Researcher: The target is a putative adenylate kinase.

Target sequence: MKVIIITGSVGTGKTTIAKKLAKRLKFKYLDVNKLISKYKLAEGYDRKRKTKIVDEEKLSKKLMQIIKSSKNSLVIDSHLSHFLPKEYVDLCIVTKCNIKTLKKRLKKRKYSEEKIQENLQAEIFDIILIEAKENNHNIYVIETDKRYNLNKIKTEITL

Starting minibinder: LKGFKNMKKEEFKELVEKLREILKKLADGEDPEEAAEEFEKIAGNERLRLWVFRRQFGVRRRF

Folding the sequences together gives this model.
């Protein structure tokens, strides 16, 4: 049983990669946004950003329970998934996107200006990749604004 | 703090101020591509980036 996490700044193409990879590997796709709602993991609401507030430790504990009980290999889609302990994760994919493309994607999603600016700044500062490194994950970066080859990921996970 | 042991106190302060200025310019509506280019010219180590970002936006519990 293998676990792939897909993380990255909001708007960098995580869900597209996660669904393609789950289909190709015959892994179960896990939508963390649905899990947050199902298990009521939100601790509050940020009215300025119009987003749920989620404790990453609480989410990680729930994801660890799901991983322990899973009979299927998993692809976990969340920009918070890299807070899982490394021993639960076989491969950490970090999606990235150049700033010009990311700005266009975020504007199309009609997020608040605060949310757009925070996510652009997070991508400029490379925050997600740095956090995944701090959690000692086995990292594979995908630049979703460029051509990528999912067969290389099959090789990474097979070993 | 945690990745900054080899950096003199004044160098640390200067880098933090430069990074905060980039974030302020971006928040004030400056072109994100220009902000990214400025960042690359003065980017500190990875732990400094994380420290500055978290002081501005707090621990990421909003998503």
């Amino acid at each position: 049983m293998k676990v792939i996490i897909i993380t990255g700044s909001v708007g960098t193409g995580k869900t597209t990669i996660a669904k393609k990879l789950a289909k190709r590997l015959k892994f179960k796709y896990l939508d963390v946004n649905k899990l947050i709602s199902k298990y009521k993991l939100a601790e509050g609401y940020d009215r300025k950003r119009k987003t749920k507030i989620v404790d990453e430790e609480k989410l990680s504990k729930k994801l660890m329970q799901i991983i322990k009980s899973s009979k299927n290999s998993l692809v976990i889609d969340s920009h918070l998934s890299h807070f899982l302990p490394k021993e639960y994760v076989d491969l950490c994919i970090v999606t990235k996107c150049n700033i010009k493309t990311l700005k266009k994607r975020l504007k199309k999603r009609k997020y608040s200006e605060e949310k757009i600016q925070e996510n652009l700044q997070a991508e400029i500062f490379d925050i997600i990749l740095i956090e995944a490194k701090e959690n000692n994950h086995n990292i594979y970066v995908i630049e979703t604004d460029k051509r990528y080859n999912l067969n290389k990921i099959k090789t990474e996970i097979t070993l | 703090l945690k990745g900054f042991k080899n950096m003199k106190k004044e160098e640390f302060k200067e880098l933090v101020e430069k990074l905060r200025e980039i974030l302020k310019k971006l928040a004030d509506g400056e072109d994100p591509e220009e902000a990214a280019e400025e960042f690359e010219k003065i980017a500190g180590n990875e732990r400094l980036r994380l420290w500055v970002f978290r002081r501005q936006f707090g621990v990421r519990r909003r998503f």

All structures and binding outcomes here are computational estimates, and none has been measured.

What do the binder changes L50F, in helix 3, and R61N, in the strand, do together?

Modeller: They are predicted to diminish binding, so the start remains the running best. Neither design can be placed reliably on the target, leaving no contacts to explain why.

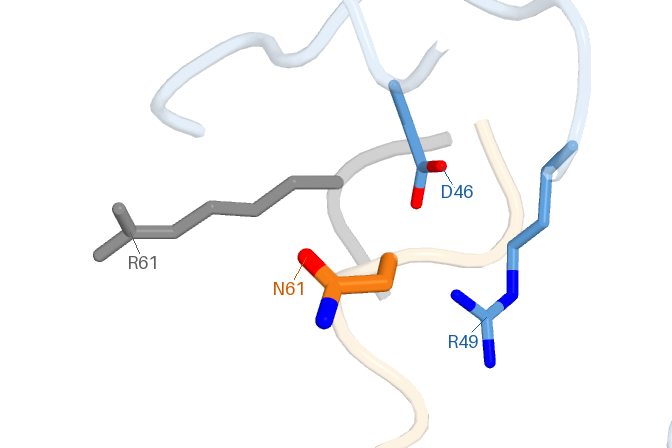
R61N near target D46 and R49, with the old binder laid onto the new pose, the old side chain gray, the new orange and target residues blue. These views use one predicted model apiece and draw its polar contacts as dashes; the text goes by what most predictions agree on, which may be fewer bonds.

Researcher: And F39V, in helix 2?

Modeller: That is computed to be favorable and becomes the running best. The binder now has a credible pose, with V39 against the hydrophobic target residues I124 and F125. Valine suits that surface, but without a dependable starting pose, its advantage over phenylalanine is unexplained.

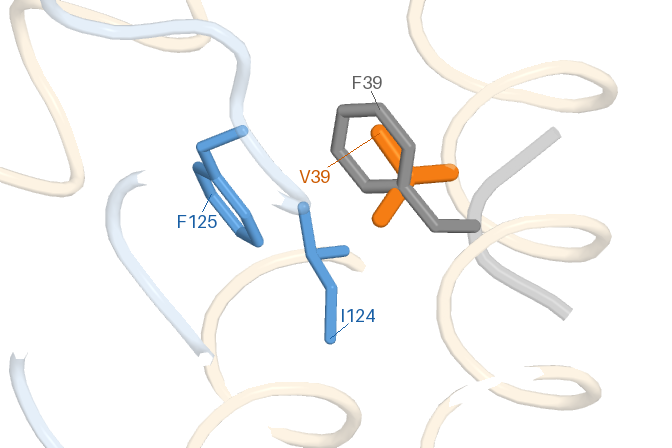
F39V beside target I124 and F125.

Researcher: Keeping V39, what about L23H in helix 1 with F53L in helix 3?

Modeller: This candidate is predicted to bind far worse. In the running best, binder L23 rests on target Q121 and F125, and binder F53 on target Q121, A122 and I127. With a more polar residue at 23 and no ring at 53, no reliable pose remains. Either change could be responsible.

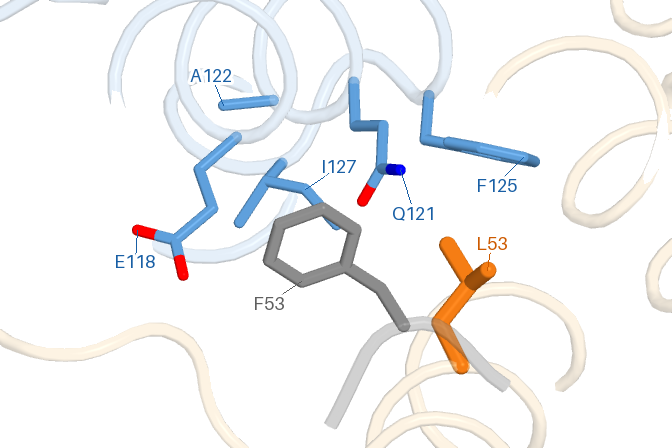
F53L with target E118, Q121, A122, F125 and I127.

Researcher: How does F53V fare alone?

Modeller: It is computed to be highly unfavorable, and the binder's placement again becomes uncertain. Short, branched valine probably cannot span target Q121, A122 and I127 as the ring does.

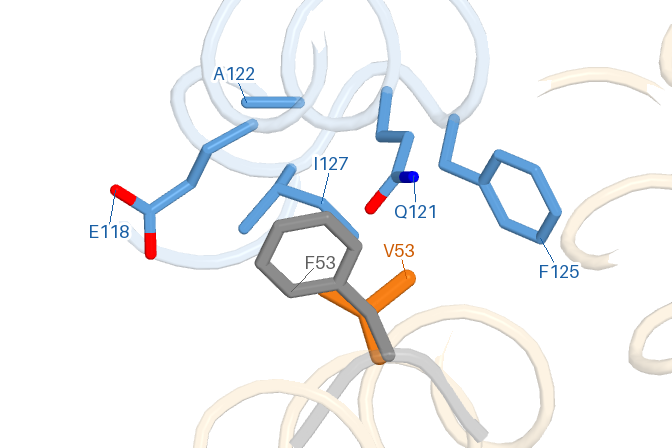
F53V with target E118, Q121, A122, F125 and I127.

Researcher: What about L23K together with F57Q in helix 3?

Modeller: The pair is predicted to diminish binding sharply, leaving no trustworthy pose. Lysine brings a charge where leucine meets target Q121 and F125, while glutamine replaces a ring lying on target E118 and Q121. Lost nonpolar packing at either site could explain it.

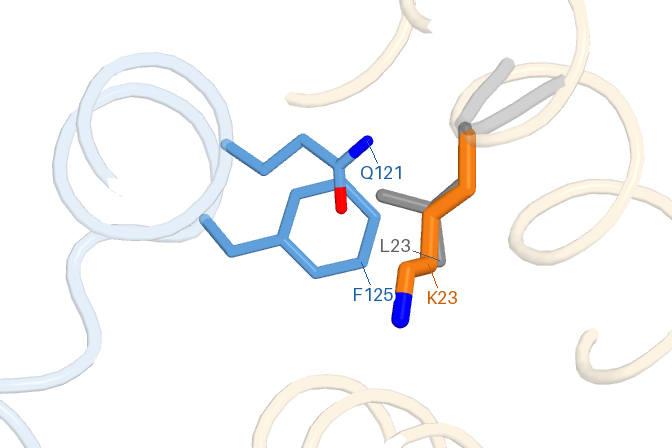
L23K near target Q121 and F125.

Researcher: And F57Y?

Modeller: Predicted binding is essentially unchanged, so F57 stays. Tyrosine keeps the packing on target E118 and Q121 and adds a hydrogen bond to Q121. That bond may only repay the cost of taking the hydroxyl out of water.

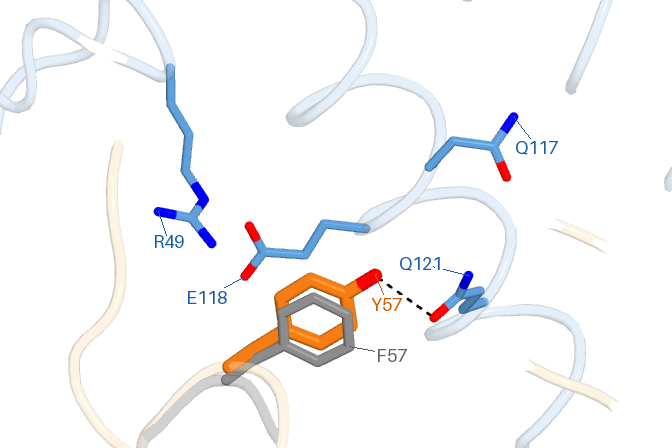
F57Y with target R49, Q117, E118 and Q121.

Researcher: What does P32W do in helix 2?

Modeller: The candidate is predicted to bind worse. Proline touches target I99, whereas tryptophan also reaches K103, L120 and I124. Wider contact need not mean better fit, and the bulk may hinder how the helices settle together.

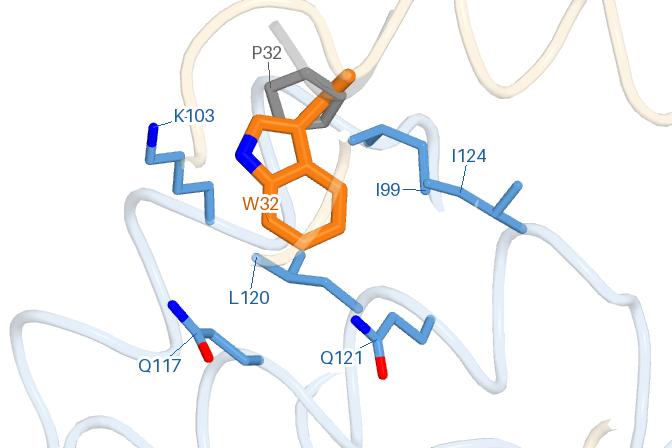
P32W among target I99, K103, L120 and I124.

Researcher: And P32M?

Modeller: This is also computed to be unfavorable. Methionine keeps target I99 and adds L120. Elsewhere, binder R61 gains packing on target L80 and a salt bridge to E131, and binder R62 pairs with target E118. These gains do not explain the outcome.

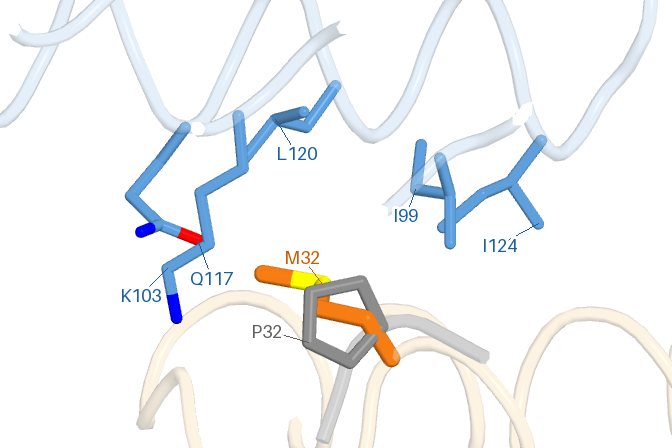
P32M among target I99, K103, L120 and I124.

Researcher: And P32E?

Modeller: It is predicted to boost binding greatly, and joins V39 in the running best. Glutamate leaves target I99 and only grazes N98, while the pose shifts. Binder L23 trades target F125 for I124, binder A43 gains target F125, and binder F53 gains target E118. Binder L26 and A36 lose target Q121 and I124, respectively. The benefit may come from this reseating, or from a negative charge near target K100 and K103.

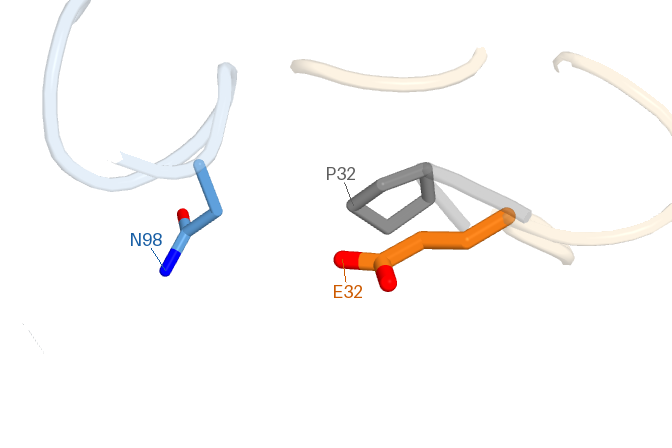
P32E near target N98, with the old binder laid onto the new pose.

Researcher: From there, what about F53I with F63D in the strand?

Modeller: Together they are computed to be strongly unfavorable, with no convincing pose. Binder F63 normally nestles among target V32, I36, V54, H79 and L80, its backbone bonded to target K52. Aspartate probably suits that largely hydrophobic pocket poorly, but the ring at 53 disappears too, so the effects cannot be separated.

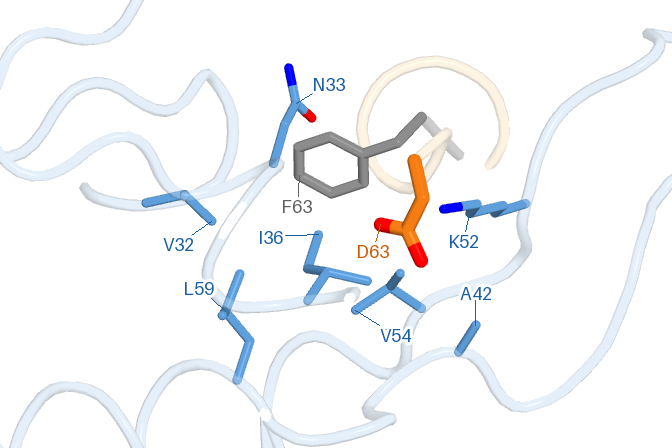
F63D laid onto the earlier design's pose, near target V32, N33, I36, K52 and V54.

Researcher: What happens with L23I and V39F, which restores the starting phenylalanine?

Modeller: This candidate is predicted to bind better, and both changes enter the running best. Binder I23 keeps target Q121 and I124 but gives up I99 and L120. Binder F39, like valine, meets target I124 and F125. Target F125 gains binder F53 and loses A43, while binder R49 and L50 leave target I130. Phenylalanine may fit better in the shifted pose, or isoleucine may supply the gain.

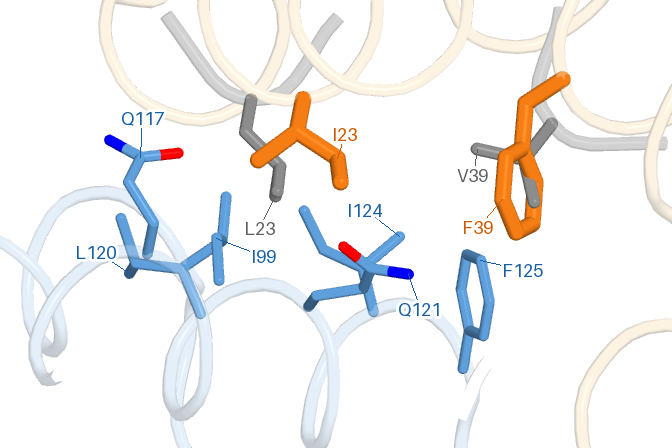
L23I and V39F with target I99, L120, Q121, I124 and F125.

Researcher: What about the loop changes G29Y and V59Y?

Modeller: They are predicted to diminish binding greatly. Binder G29 only brushes target K100, while Y29 lies against I99 and K100. Binder V59 skims target E56, while Y59 finds no lasting partner. Binder I23, R49 and L50 gain packing, but V52 and F53 lose some, and the running best's salt bridge from E32 to target K100 breaks. Y29 may displace that bridge, though its effect is not isolated.

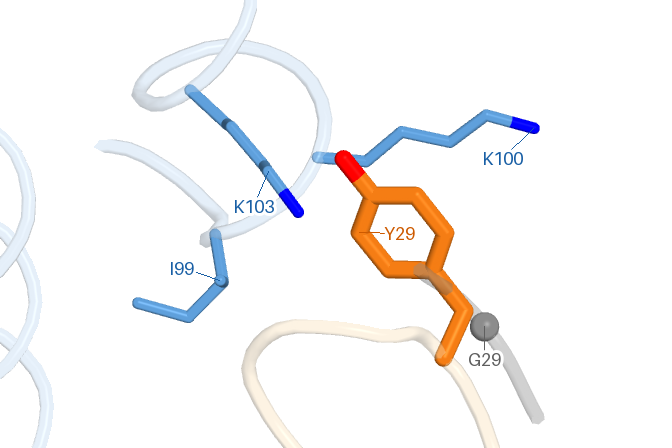
G29Y beside target I99, K100 and K103.

Researcher: And I23Y with the loop change R60Y?

Modeller: That combination is computed to be unfavorable. Binder Y23 retains its packing and hydrogen-bonds to target Q117. Binder R60 rests on target I53, whereas Y60 lies among S9, H79, E118, N119, A122 and I128, bonding to V10, H79 and N119. Binder V59 gains target F83, but binder L26 and F53 lose target I124 and F125, respectively. Those hydrophobic losses may outweigh the additions.

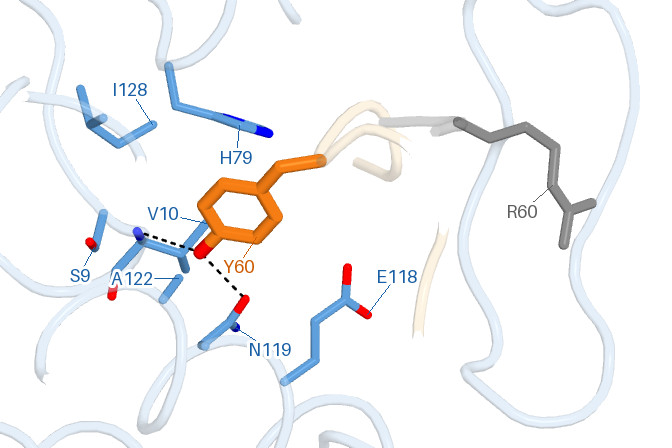
R60Y near target S9, V10, H79 and N119, with the old binder laid onto the new pose.

Researcher: What does R62T do in the strand?

Modeller: It is computed to be roughly neutral, so R62 stays. Arginine forms a salt bridge with target D46 and a backbone hydrogen bond to H79, but sits against the positive target R49. Threonine simply touches target T51. Losing attraction and repulsion together may even out.

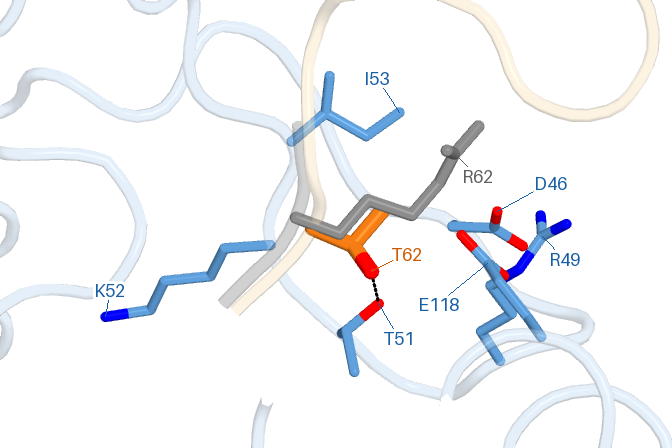
R62T with target D46, R49 and T51.

Researcher: And R62W?

Modeller: It is predicted to bind about as well, and is not kept. Tryptophan hydrogen-bonds to target D46, preserves the backbone bond to H79 and covers target D46, R49, T51 and E118, while binder F53 loses E118. This position seems tolerant of very different side chains.

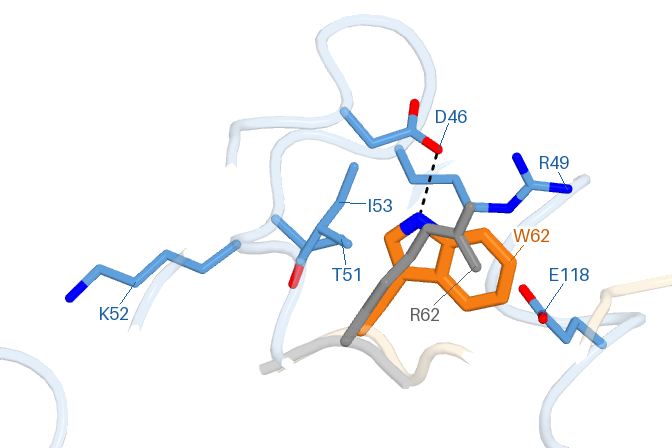
R62W with target D46, R49, T51 and E118.

Researcher: How about L26T in helix 1 with R61Y?

Modeller: The candidate is predicted to bind worse. Binder T26 keeps target I124 and adds I99. Binder Y61 holds the backbone bond to target V54 but loses the L80 packing and E131 salt bridge, and binder F53 slips off target F125. These losses are plausible causes, though either change could contribute.

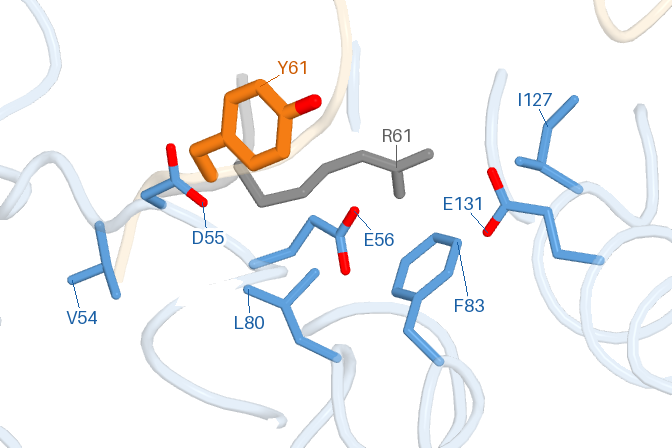
R61Y with target V54, L80 and E131.

Researcher: And F39L with R54A in helix 3?

Modeller: The pair is computed to be very unfavorable. Binder L39 holds target F125 but no longer reaches I124, and alanine removes binder R54's salt bridge to target E131. Reduced packing, lost charge pairing or both may be responsible.

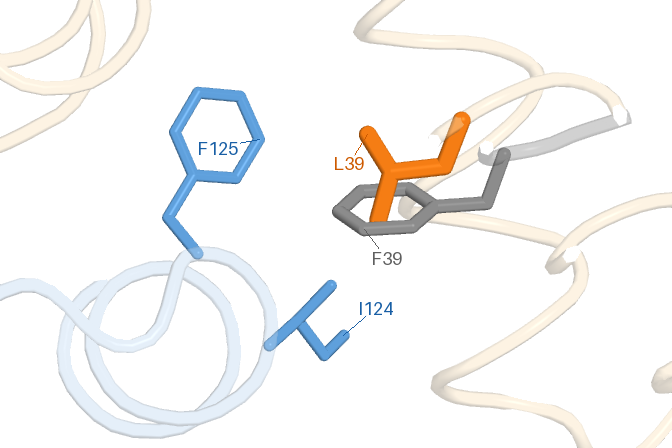
F39L beside target I124 and F125.

Researcher: Which candidate is best overall?

Modeller: The one carrying L23I and P32E, with phenylalanine back at 39. It is predicted to bind far better than the start, with a confidently modelled interface.

Final sequence: LKGFKNMKKEEFKELVEKLREIIKKLADGEDEEEAAEEFEKIAGNERLRLWVFRRQFGVRRRF

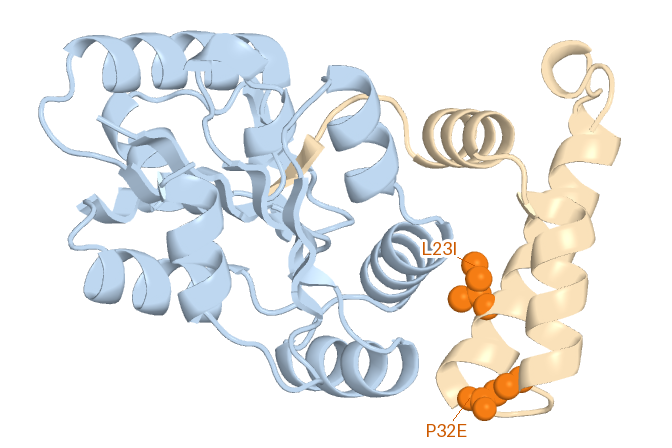
The final complex, with the target pale blue, the binder pale orange and side chains differing from the start as orange spheres.

Researcher: What does this target want from a binder?

Modeller: The predictions favor nonpolar cover over target Q121, I124, F125 and I127: an aliphatic residue at binder 23, phenylalanine at 53, an aromatic ring at 57, and a hydrophobic residue at 39 whose preferred size may depend on its surroundings. In the binder's strand, R61 and F63 make backbone bonds to target V54 and K52, with F63 filling a hydrophobic pocket.

Around that core, they favor glutamate at binder 32, near target K100, and retaining binder R54 and R61 opposite target E131. Position 62 is permissive. Support for 23, 54, 61 and 63 comes only from contacts and paired changes.

They disfavor shrinking F53, large hydrophobic residues at 32, and the combinations that put polar groups on nonpolar patches or tyrosines in the loops. Extra contacts alone do not ensure better predicted binding.